The target is a bacterial amidohydrolase family protein.

Target sequence: MPATEAAPRYLIRNALLYDGDCETGYTADLLVEDGKIAAVSRTPLPEPAGARVIDATGKWVTPGFIDIHTHYDAEVEINPGLSESLRHGVTTVSMGSCGLSLVMGTPDDLADMFTRVEGIPSDYVKGLLREVKDWDGPGDYWAHLGRLPLGPNLASFVGHSTIRAAAMGMERSLSTGNEPTREEMARMDGSLQEALDAGFLGLSLNLLHYDRMDGDRYRSRPT

Starting binder sequence: RLVQMIAIDAKGNVYTARFPLPDPNDFDEVRDAVKEFLKMVEEEREEDGDDDDDEDLEINIFFFP

Here is the predicted structure of the unmutated complex.
Amino acid sequence: MPATEAAPRYLIRNALLYDGDCETGYTADLLVEDGKIAAVSRTPLPEPAGARVIDATGKWVTPGFIDIHTHYDAEVEINPGLSESLRHGVTTVSMGSCGLSLVMGTPDDLADMFTRVEGIPSDYVKGLLREVKDWDGPGDYWAHLGRLPLGPNLASFVGHSTIRAAAMGMERSLSTGNEPTREEMARMDGSLQEALDAGFLGLSLNLLHYDRMDGDRYRSRPT
Amino acid sequence: RLVQMIAIDAKGNVYTARFPLPDPNDFDEVRDAVKEFLKMVEEEREEDGDDDDDEDLEINIFFFP
């Protein structure tokens, strides 16, 4: 078909294919059309007109890797291609780790939280967020990310510290020993439900083991 | 409902468990399940003779219907 010469098509020849079903790899040709595997054959495939041929003799082909723990929350706003991950075969990344996510809160509060937990310079995060933040919650956040020229697929957790700060206010959330009020807990429950409904994977926490054998030693801290 | 918890320590060791939560959108129940999970992780570390408990843990909780 004449129009298919303009479509991205790849013929991968002689790969050692690990397809996720087999205990061991096997030699195969793969045809990729329109971003999908169109054929897998243990015998040579005919070369389609206009296809890019990749000789994979002596090389592996595997499903794309998934990086389940990244700190790309800010990086994706600057370098949405995330090309270092792609060049290493990572095709899906998860962010929103360590109890922190950019999904809710003010730029100043988010910058303060990221500095306290991740050690990232506050002025850098604050400046970035003041420039790019146009979302107010999980659905808006995904819509924002969906407009970026992303390289890998994105998934995210919602951060516990982020939810806590949004529900209690930054000052109360950071004070040692403050427990959420009943109303603050209801807001936290609602924020978690909203994130789950929008397709977030779940909740992330960062717990510090720093002194006590009892008490809140395992509770996530907004610091 | 069922949640999957994954903990990663500073050395890169991974610990996992599944917990049935009657109300997974209730933070009190999530907190109690996290405390139980951390107890299991700590017991596993003590059985290996590793008493270093000053390391941070990063926990991801996957929520499934």
């Amino acid at each position: 078909m004449p129009a298919t010469e303009a479509a991205p098509r790849y013929l991968i020849r002689n790969a050692l294919l690990y397809d996720g079903d087999c205990e061991t790899g096997y030699t195969a040709d793969l045809l990729v059309e329109d971003g999908k595997i169109a054929a897998v054959s243990r015998t040579p495939l005919p070369e389609p007109a206009g296809a890019r041929v990749i000789d994979a003799t002596g090389k592996w082909v595997t499903p794309g890797f998934i990086d389940i723990h990244t700190h790309y929350d800010a990086e994706v706003e600057i370098n949405p291609g995330l090309s270092e991950s792609l060049r290493h075969g990572v095709t899906t990344v998860s962010m929103g780790s360590c109890g922190l996510s950019l999904v809710m809160g003010t730029p100043d509060d988010l910058a303060d939280m990221f500095t306290r937990v991740e050690g990232i310079p506050s002025d850098y995060v604050k400046g970035l967020l003041r420039e790019v933040k146009d979302w107010d919650g999980p659905g808006d956040y995904w819509a924002h990310l969906g407009r970026l020229p992303l390289g890998p697929n994105l998934a995210s957790f919602v951060g516990h510290s982020t939810i806590r700060a949004a529900a209690m206010g930054m000052e109360r959330s950071l004070s040692t020993g403050n427990e959420p009020t009943r109303e603050e807990m209801a807001r936290m429950d609602g924020s978690l439900q909203e994130a789950l409904d929008a397709g977030f994977l779940g909740l992330s926490l960062n717990l510090l083991h720093y002194d006590r054998m009892d008490g809140d030693r395992y509770r996530s801290r907004p610091t | 409902r069922l949640v999957q918890m994954i903990a990663i320590d500073a050395k890169g060791n991974v610990y996992t468990a599944r917990f049935p939560l009657p109300d997974p959108n209730d933070f009190d129940e999530v907190r109690d399940a996290v405390k139980e999970f951390l107890k299991m992780v700590e017991e596993e570390r003590e059985e290996d003779g590793d008493d270093d408990d000053d390391e941070d843990l990063e926990i991801n909780i996957f929520f499934f219907p």

All structures and effects on binding here are computed, not measured, and reflect how a structure prediction model judges the interface.

## Mutant 1

Problem: What happens when the starting binder takes E55V in a loop and I59K in strand 3?

Solution: The mutant is predicted to bind far worse, and the model cannot place it reliably. Binder E55 only grazes target H209, but I59 pairs its backbone with target L205 and lies against L205 and L207. A charged lysine probably suits these leucines poorly, though neither mutation is tested alone. The starting design remains the running best.

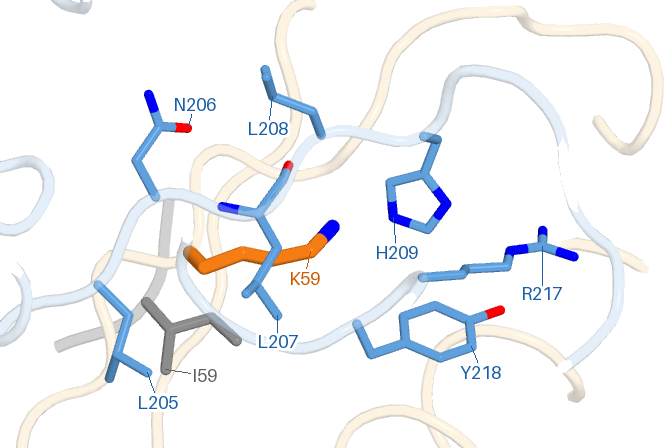
I59K laid onto the earlier pose near target L205 and L207, with the old side chain gray, the new one orange and target residues blue. Each close-up shows one of several predicted models, with close polar atoms joined by dashes; a bond that most other predictions lack is treated as absent in the text.

## Mutant 2

Problem: How does the binder respond to L38Q in helix 1 and F63Y in strand 3?

Solution: The pair is predicted to be neutral and is not kept. Q38 largely gives up the leucine's contact with target L207. Y63, like phenylalanine, rests against target L196 and G202 and bonds to the backbone of L201, suggesting that this site has room for a hydroxyl on the ring.

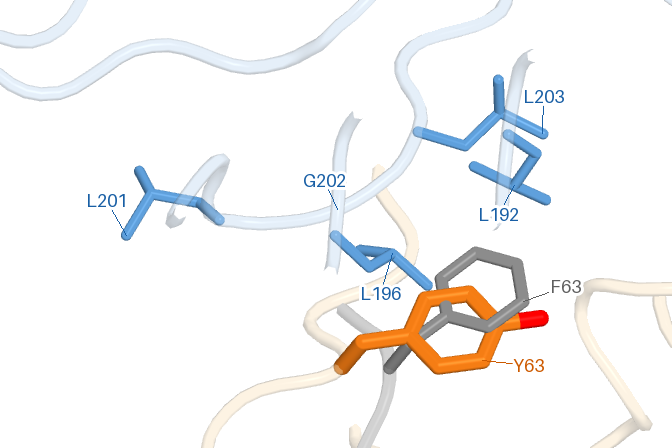
F63Y beside target L196, L201 and G202.

## Mutant 3

Problem: What follows from P24V, in the loop before helix 1, and R31N, within that helix?

Solution: These mutations are predicted to strengthen binding, making this the running best. R31 has no lasting partner, whereas the shorter, neutral N31 settles against target P222 and T223. V24 loses the proline's faint touch on target L192, but neighboring binder N25 now meets that leucine. Either change could account for the gain.

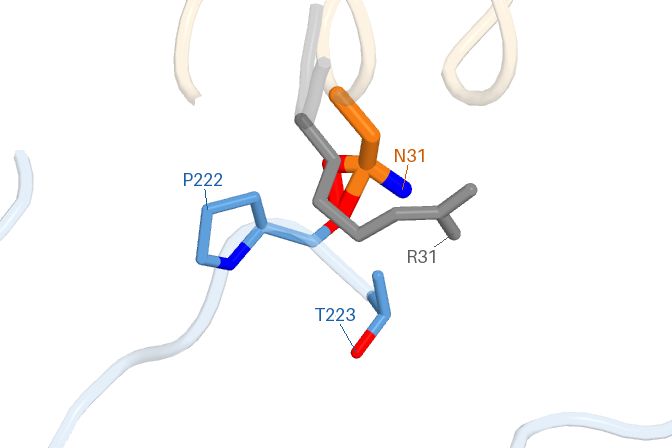
R31N beside target P222 and T223.

## Mutant 4

Problem: How do N31P, E55A and the strand mutation E58R fare together?

Solution: They are predicted to be severely deleterious, and no dependable complex emerges. In the running best, N31 meets target P222 and T223, E58 meets C98, and E55 only brushes the target. Proline may disrupt helix 1, and arginine reverses the charge at 58, but their effects cannot be separated.

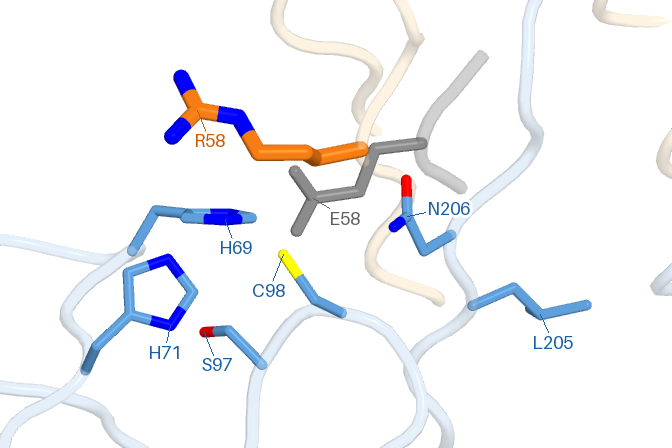
E58R near target H69, C98 and N206.

## Mutant 5

Problem: What is the effect of R1W in strand 1, combined with N25L and F63N?

Solution: Binding is predicted to weaken sharply. N63 keeps the backbone bond to target L201 but loses the ring's contacts with L196 and G202. L25 cannot form the asparagine's side-chain hydrogen bond to target Q193, and position 1 contributes little before or after. The losses at 63 and 25 are the likely causes.

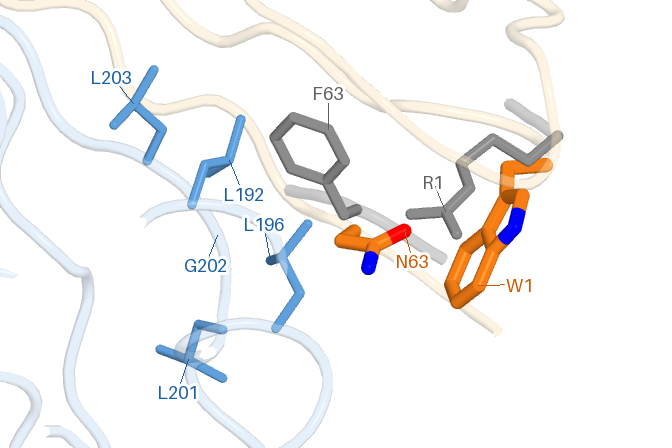
F63N and R1W, with target L192, L196, L201 and G202.

## Mutant 6

Problem: What if N25S and E58D each shorten a side chain?

Solution: The mutant is predicted to bind worse. S25 still hydrogen-bonds to target Q193 but leaves L192. D58 retains target C98 and adds contact with H69 and a hydrogen bond to N206. These contacts do not readily explain the decline.

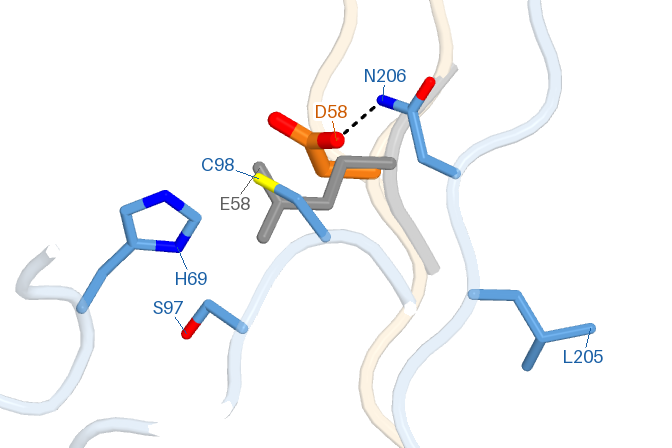
E58D among target H69, C98 and N206.

## Mutant 7

Problem: How does the binder take rings at two positions, N31H and I59F?

Solution: The combination is predicted to destabilize the complex greatly. H31 loses target P222 and T223, and F59 only skims the leucines that isoleucine sits against. The binder shifts, and backbone bonds from 57 to target L207 and from 59 to L205 disappear. Phenylalanine may be the wrong shape for this closely paired strand.

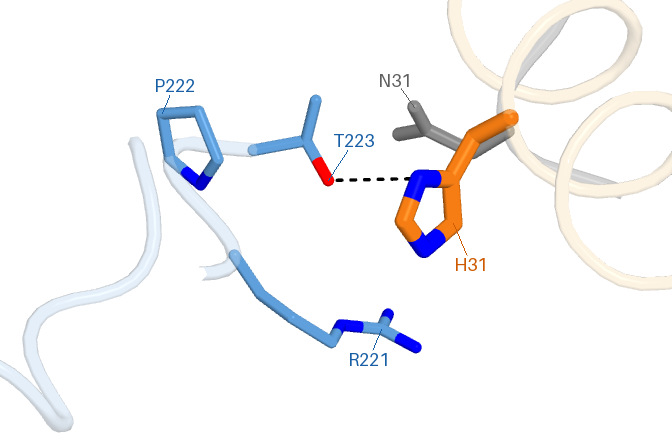
N31H near target R221, P222 and T223.

## Mutant 8

Problem: What comes of the loop mutation D54K together with F63Q?

Solution: A far weaker complex is predicted. Position 54 stays peripheral, moving from target H209 and Y210 toward R212, which shares the lysine's charge. Q63 keeps target L196 and the L201 backbone bond but loses G202. Alongside F63N and F63Y, this suggests that a flat aromatic ring serves here better than an amide.

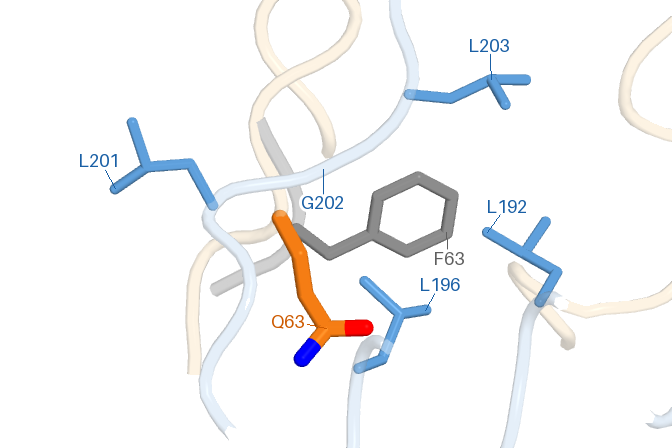
F63Q beside target L196, L201 and G202.

## Mutant 9

Problem: What do V30W and L38F in helix 1 do when joined by D53N in a loop?

Solution: They are predicted to be very harmful, leaving the binder's position uncertain. In the running best, V30 lies close to target L192 and L203, L38 rests on L207, and D53 contacts H209. The large rings may crowd the helix against these leucines, although D53N could also contribute.

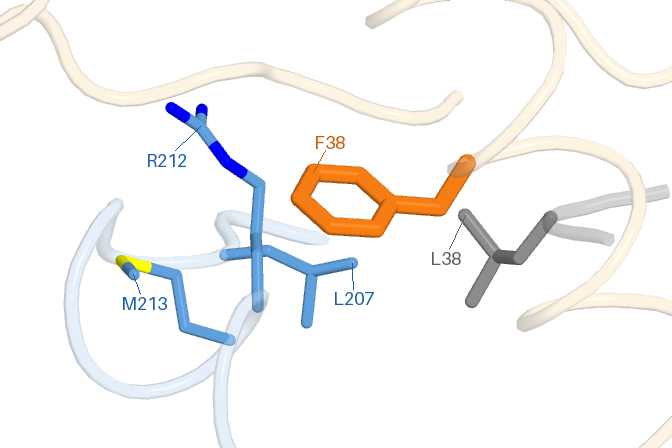
L38F near target L207, R212 and M213.

## Mutant 10

Problem: Where do the helix mutations N31Y and K35D lead?

Solution: This mutant is predicted to bind better and becomes the running best. Y31 trades target P222 and T223 for H160, M185, R217 and Y218, hydrogen-bonding to H160. Where K35 scarcely reaches the target, D35 forms a salt bridge with R217 and hydrogen-bonds to Y218. Binder V34 also gains target Y218. A broad ring with a polar tip and an acid facing arginine both plausibly help.

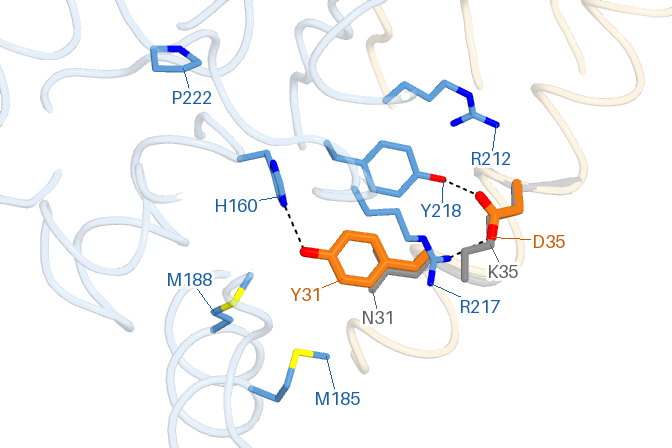
N31Y and K35D with target H160, M185, R217 and Y218.

## Mutant 11

Problem: What results from Y31R with the strand mutations D56N and L57M?

Solution: The set is predicted to weaken binding. R31 abandons the tyrosine's partners and reaches only target T223, while binder D35 switches its salt bridge from R217 to R221. N56 keeps target L208 but loses a hydrogen bond to H209, and M57 preserves the backbone pairing. Losing the tyrosine is the likeliest cause.

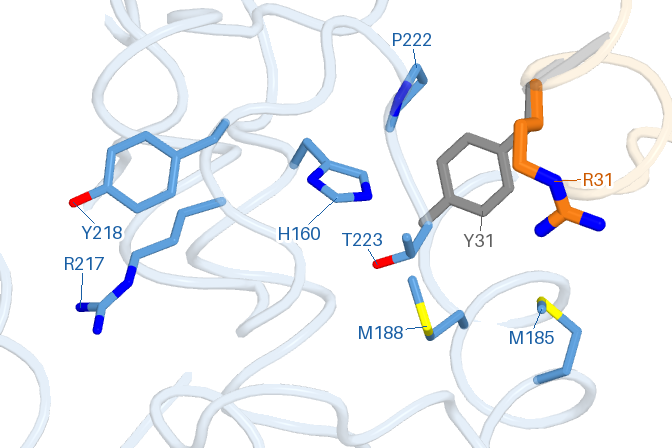
Y31R with target H160, M185, R217, Y218 and T223.

## Mutant 12

Problem: How do F27S and L38E, both in helix 1, affect the complex?

Solution: A large destabilization is predicted. F27 nestles among target H160, I163, M188, L192 and L203, a mostly hydrophobic pocket. Serine touches M185 and adds a hydrogen bond to D189 but cannot fill that space. E38 keeps target L207 while losing R212 and Y218. Since glutamine at 38 appears tolerated, the vacated pocket probably matters more.

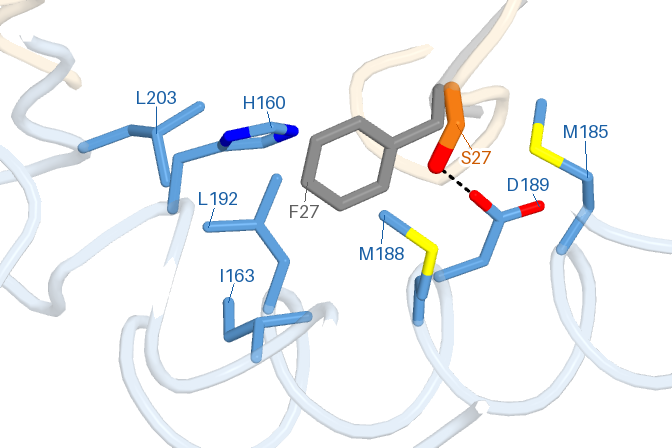
F27S among target H160, I163, M188, L192 and L203.

## Mutant 13

Problem: What happens with N25S, V34I and D56E together?

Solution: The trio is predicted to be beneficial and is carried forward as the running best. E56 keeps target L208 and, being longer than aspartate, reaches R221 for a salt bridge, giving up the bond to H209. I34 moves from target Y218 to hydrophobic L205. S25 holds L192 and adds a backbone hydrogen bond to Q193. N25S also appears in mutant 6, predicted to bind worse, so serine cannot take the credit by itself.

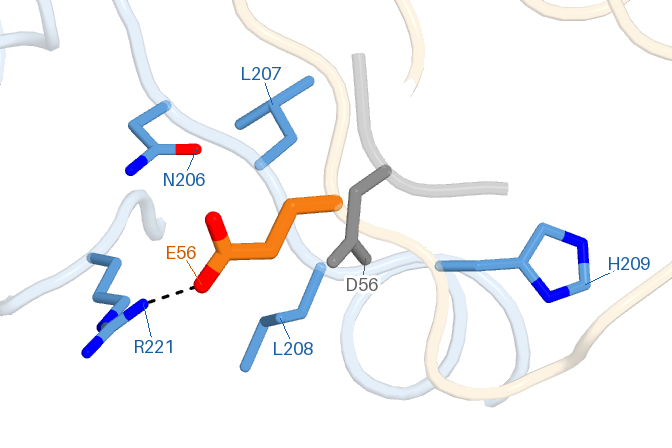
D56E with target L208, H209 and R221.

## Mutant 14

Problem: What if S25N restores asparagine while L57K and E58F alter strand 3?

Solution: Binding is predicted to be worse. N25 loses the serine's backbone bond to target Q193, and binder D32 loses its salt bridge with R217. K57 maintains the strand pairing, and F58 adds target H69 and N206 to C98. As with D58, extra contacts here do not ensure improvement, and the cause remains unclear.

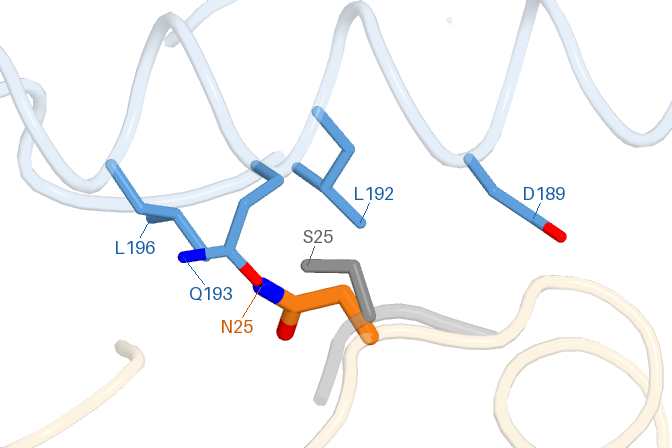
S25N beside target L192 and Q193.

## Mutant 15

Problem: How do D54H and L57V compare with the running best?

Solution: They are predicted to be harmless but bring no gain and are not kept. Position 54 only brushes the target with either residue. V57 makes the same backbone bond to target L207 as leucine, an interaction that needs no particular side chain. Binder L38 loses L207 with little apparent consequence.

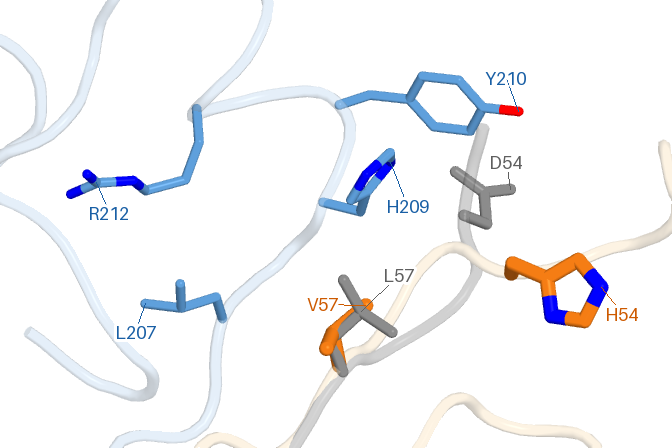
L57V and D54H near target L207, H209 and Y210.

## Mutant 16

Problem: What is the effect of V24H in the loop and D28S in helix 1?

Solution: Binding is predicted to stay about the same, so the running best stands. Before and after, 24 only grazes target Q193, and 28 only grazes M185 and R217. Binder S25 loses its hydrogen bonds to Q193 while D26 and D54 gain contacts, suggesting that those bonds are not essential.

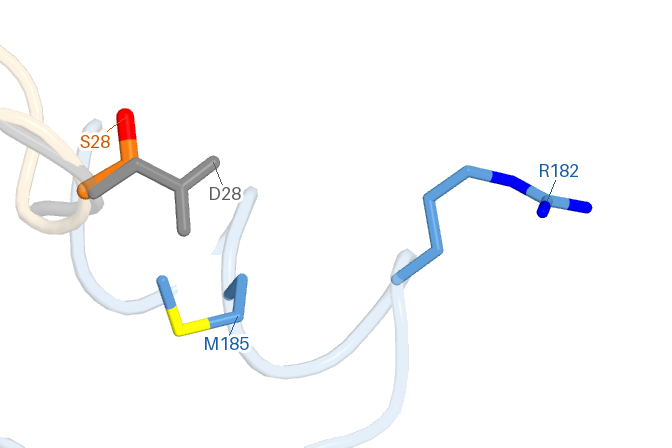
D28S near target R182 and M185.

## Mutant 17

Problem: What follows when L38A is paired with I61K in strand 3?

Solution: The pair is predicted to be strongly deleterious. I61 lies against target L203 and L205 and bonds to the L203 backbone. K61 loses all of this and turns to H69 and F157, while binder F62 and F63 lose F157 and L196 respectively. A38 exchanges target L207 and R212 for Y210. The charge at 61 probably unsettles the strand.

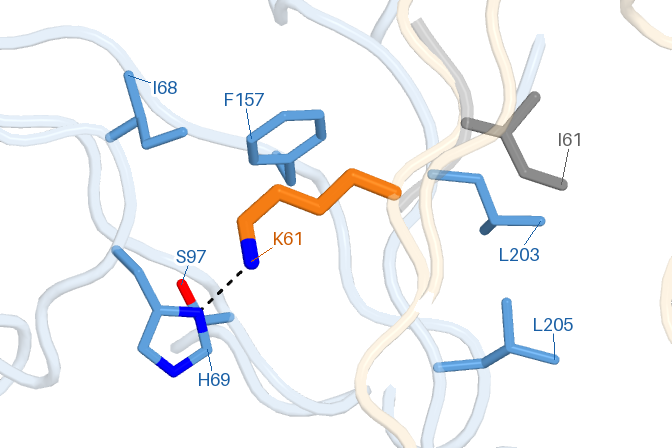
I61K with target H69, F157, L203 and L205.

## Mutant 18

Problem: How does strand 3 respond to I59R and I61L?

Solution: The mutant is predicted to bind far worse. The strand slips by two residues: L61 takes over the contacts of I59 with target L205 and L207, and R59 takes the backbone bond to L207 from binder L57. The slip may keep arginine away from the leucines, so it says little about leucine alone at 61.

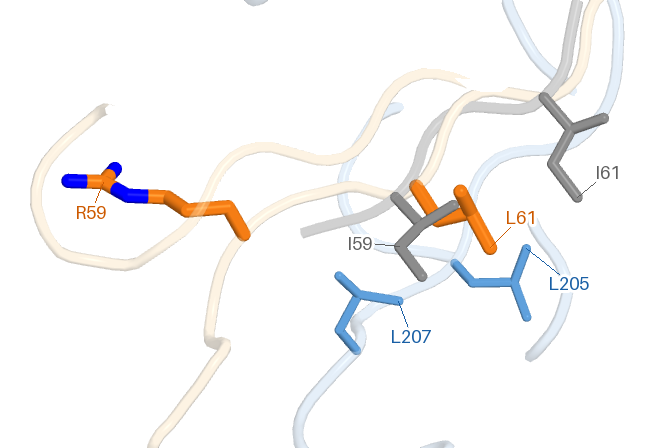
I61L and I59R with target L205 and L207, the old binder laid onto the new pose.

## What the target favors

The overall best is mutant 13, predicted to bind far better than the start, with a confidently modelled interface. It carries P24V, N25S, R31Y, V34I, K35D and D56E.

Final binder sequence: RLVQMIAIDAKGNVYTARFPLPDVSDFDEVYDAIDEFLKMVEEEREEDGDDDDDEELEINIFFFP

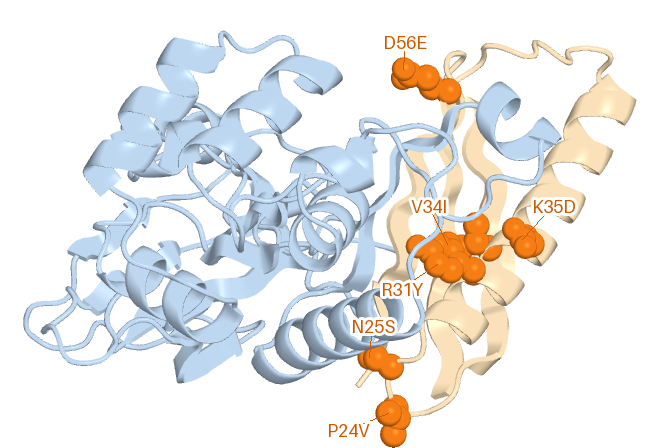
The final complex, with the target pale blue, the binder pale orange and side chains that differ from the start as orange spheres.

The predictions favor a binder strand that pairs with target L201 through L207, with isoleucines at 59 and 61 against the leucines and phenylalanine or tyrosine at 63. On the helix, they favor F27 in the hydrophobic pocket, Y31 against target H160 and Y218, and an aliphatic residue at 34. Acids at 32, 35 and 56 complement target R217 and R221. Binder positions 24, 28, 54 and 57 look more tolerant.

Because every mutant combines mutations, these preferences are inferences. The predictions argue against positive charges at 59 or 61, a ring at 59, amides at 63, a small polar residue at 27, and crowding the helix with large rings at 30 and 38 together.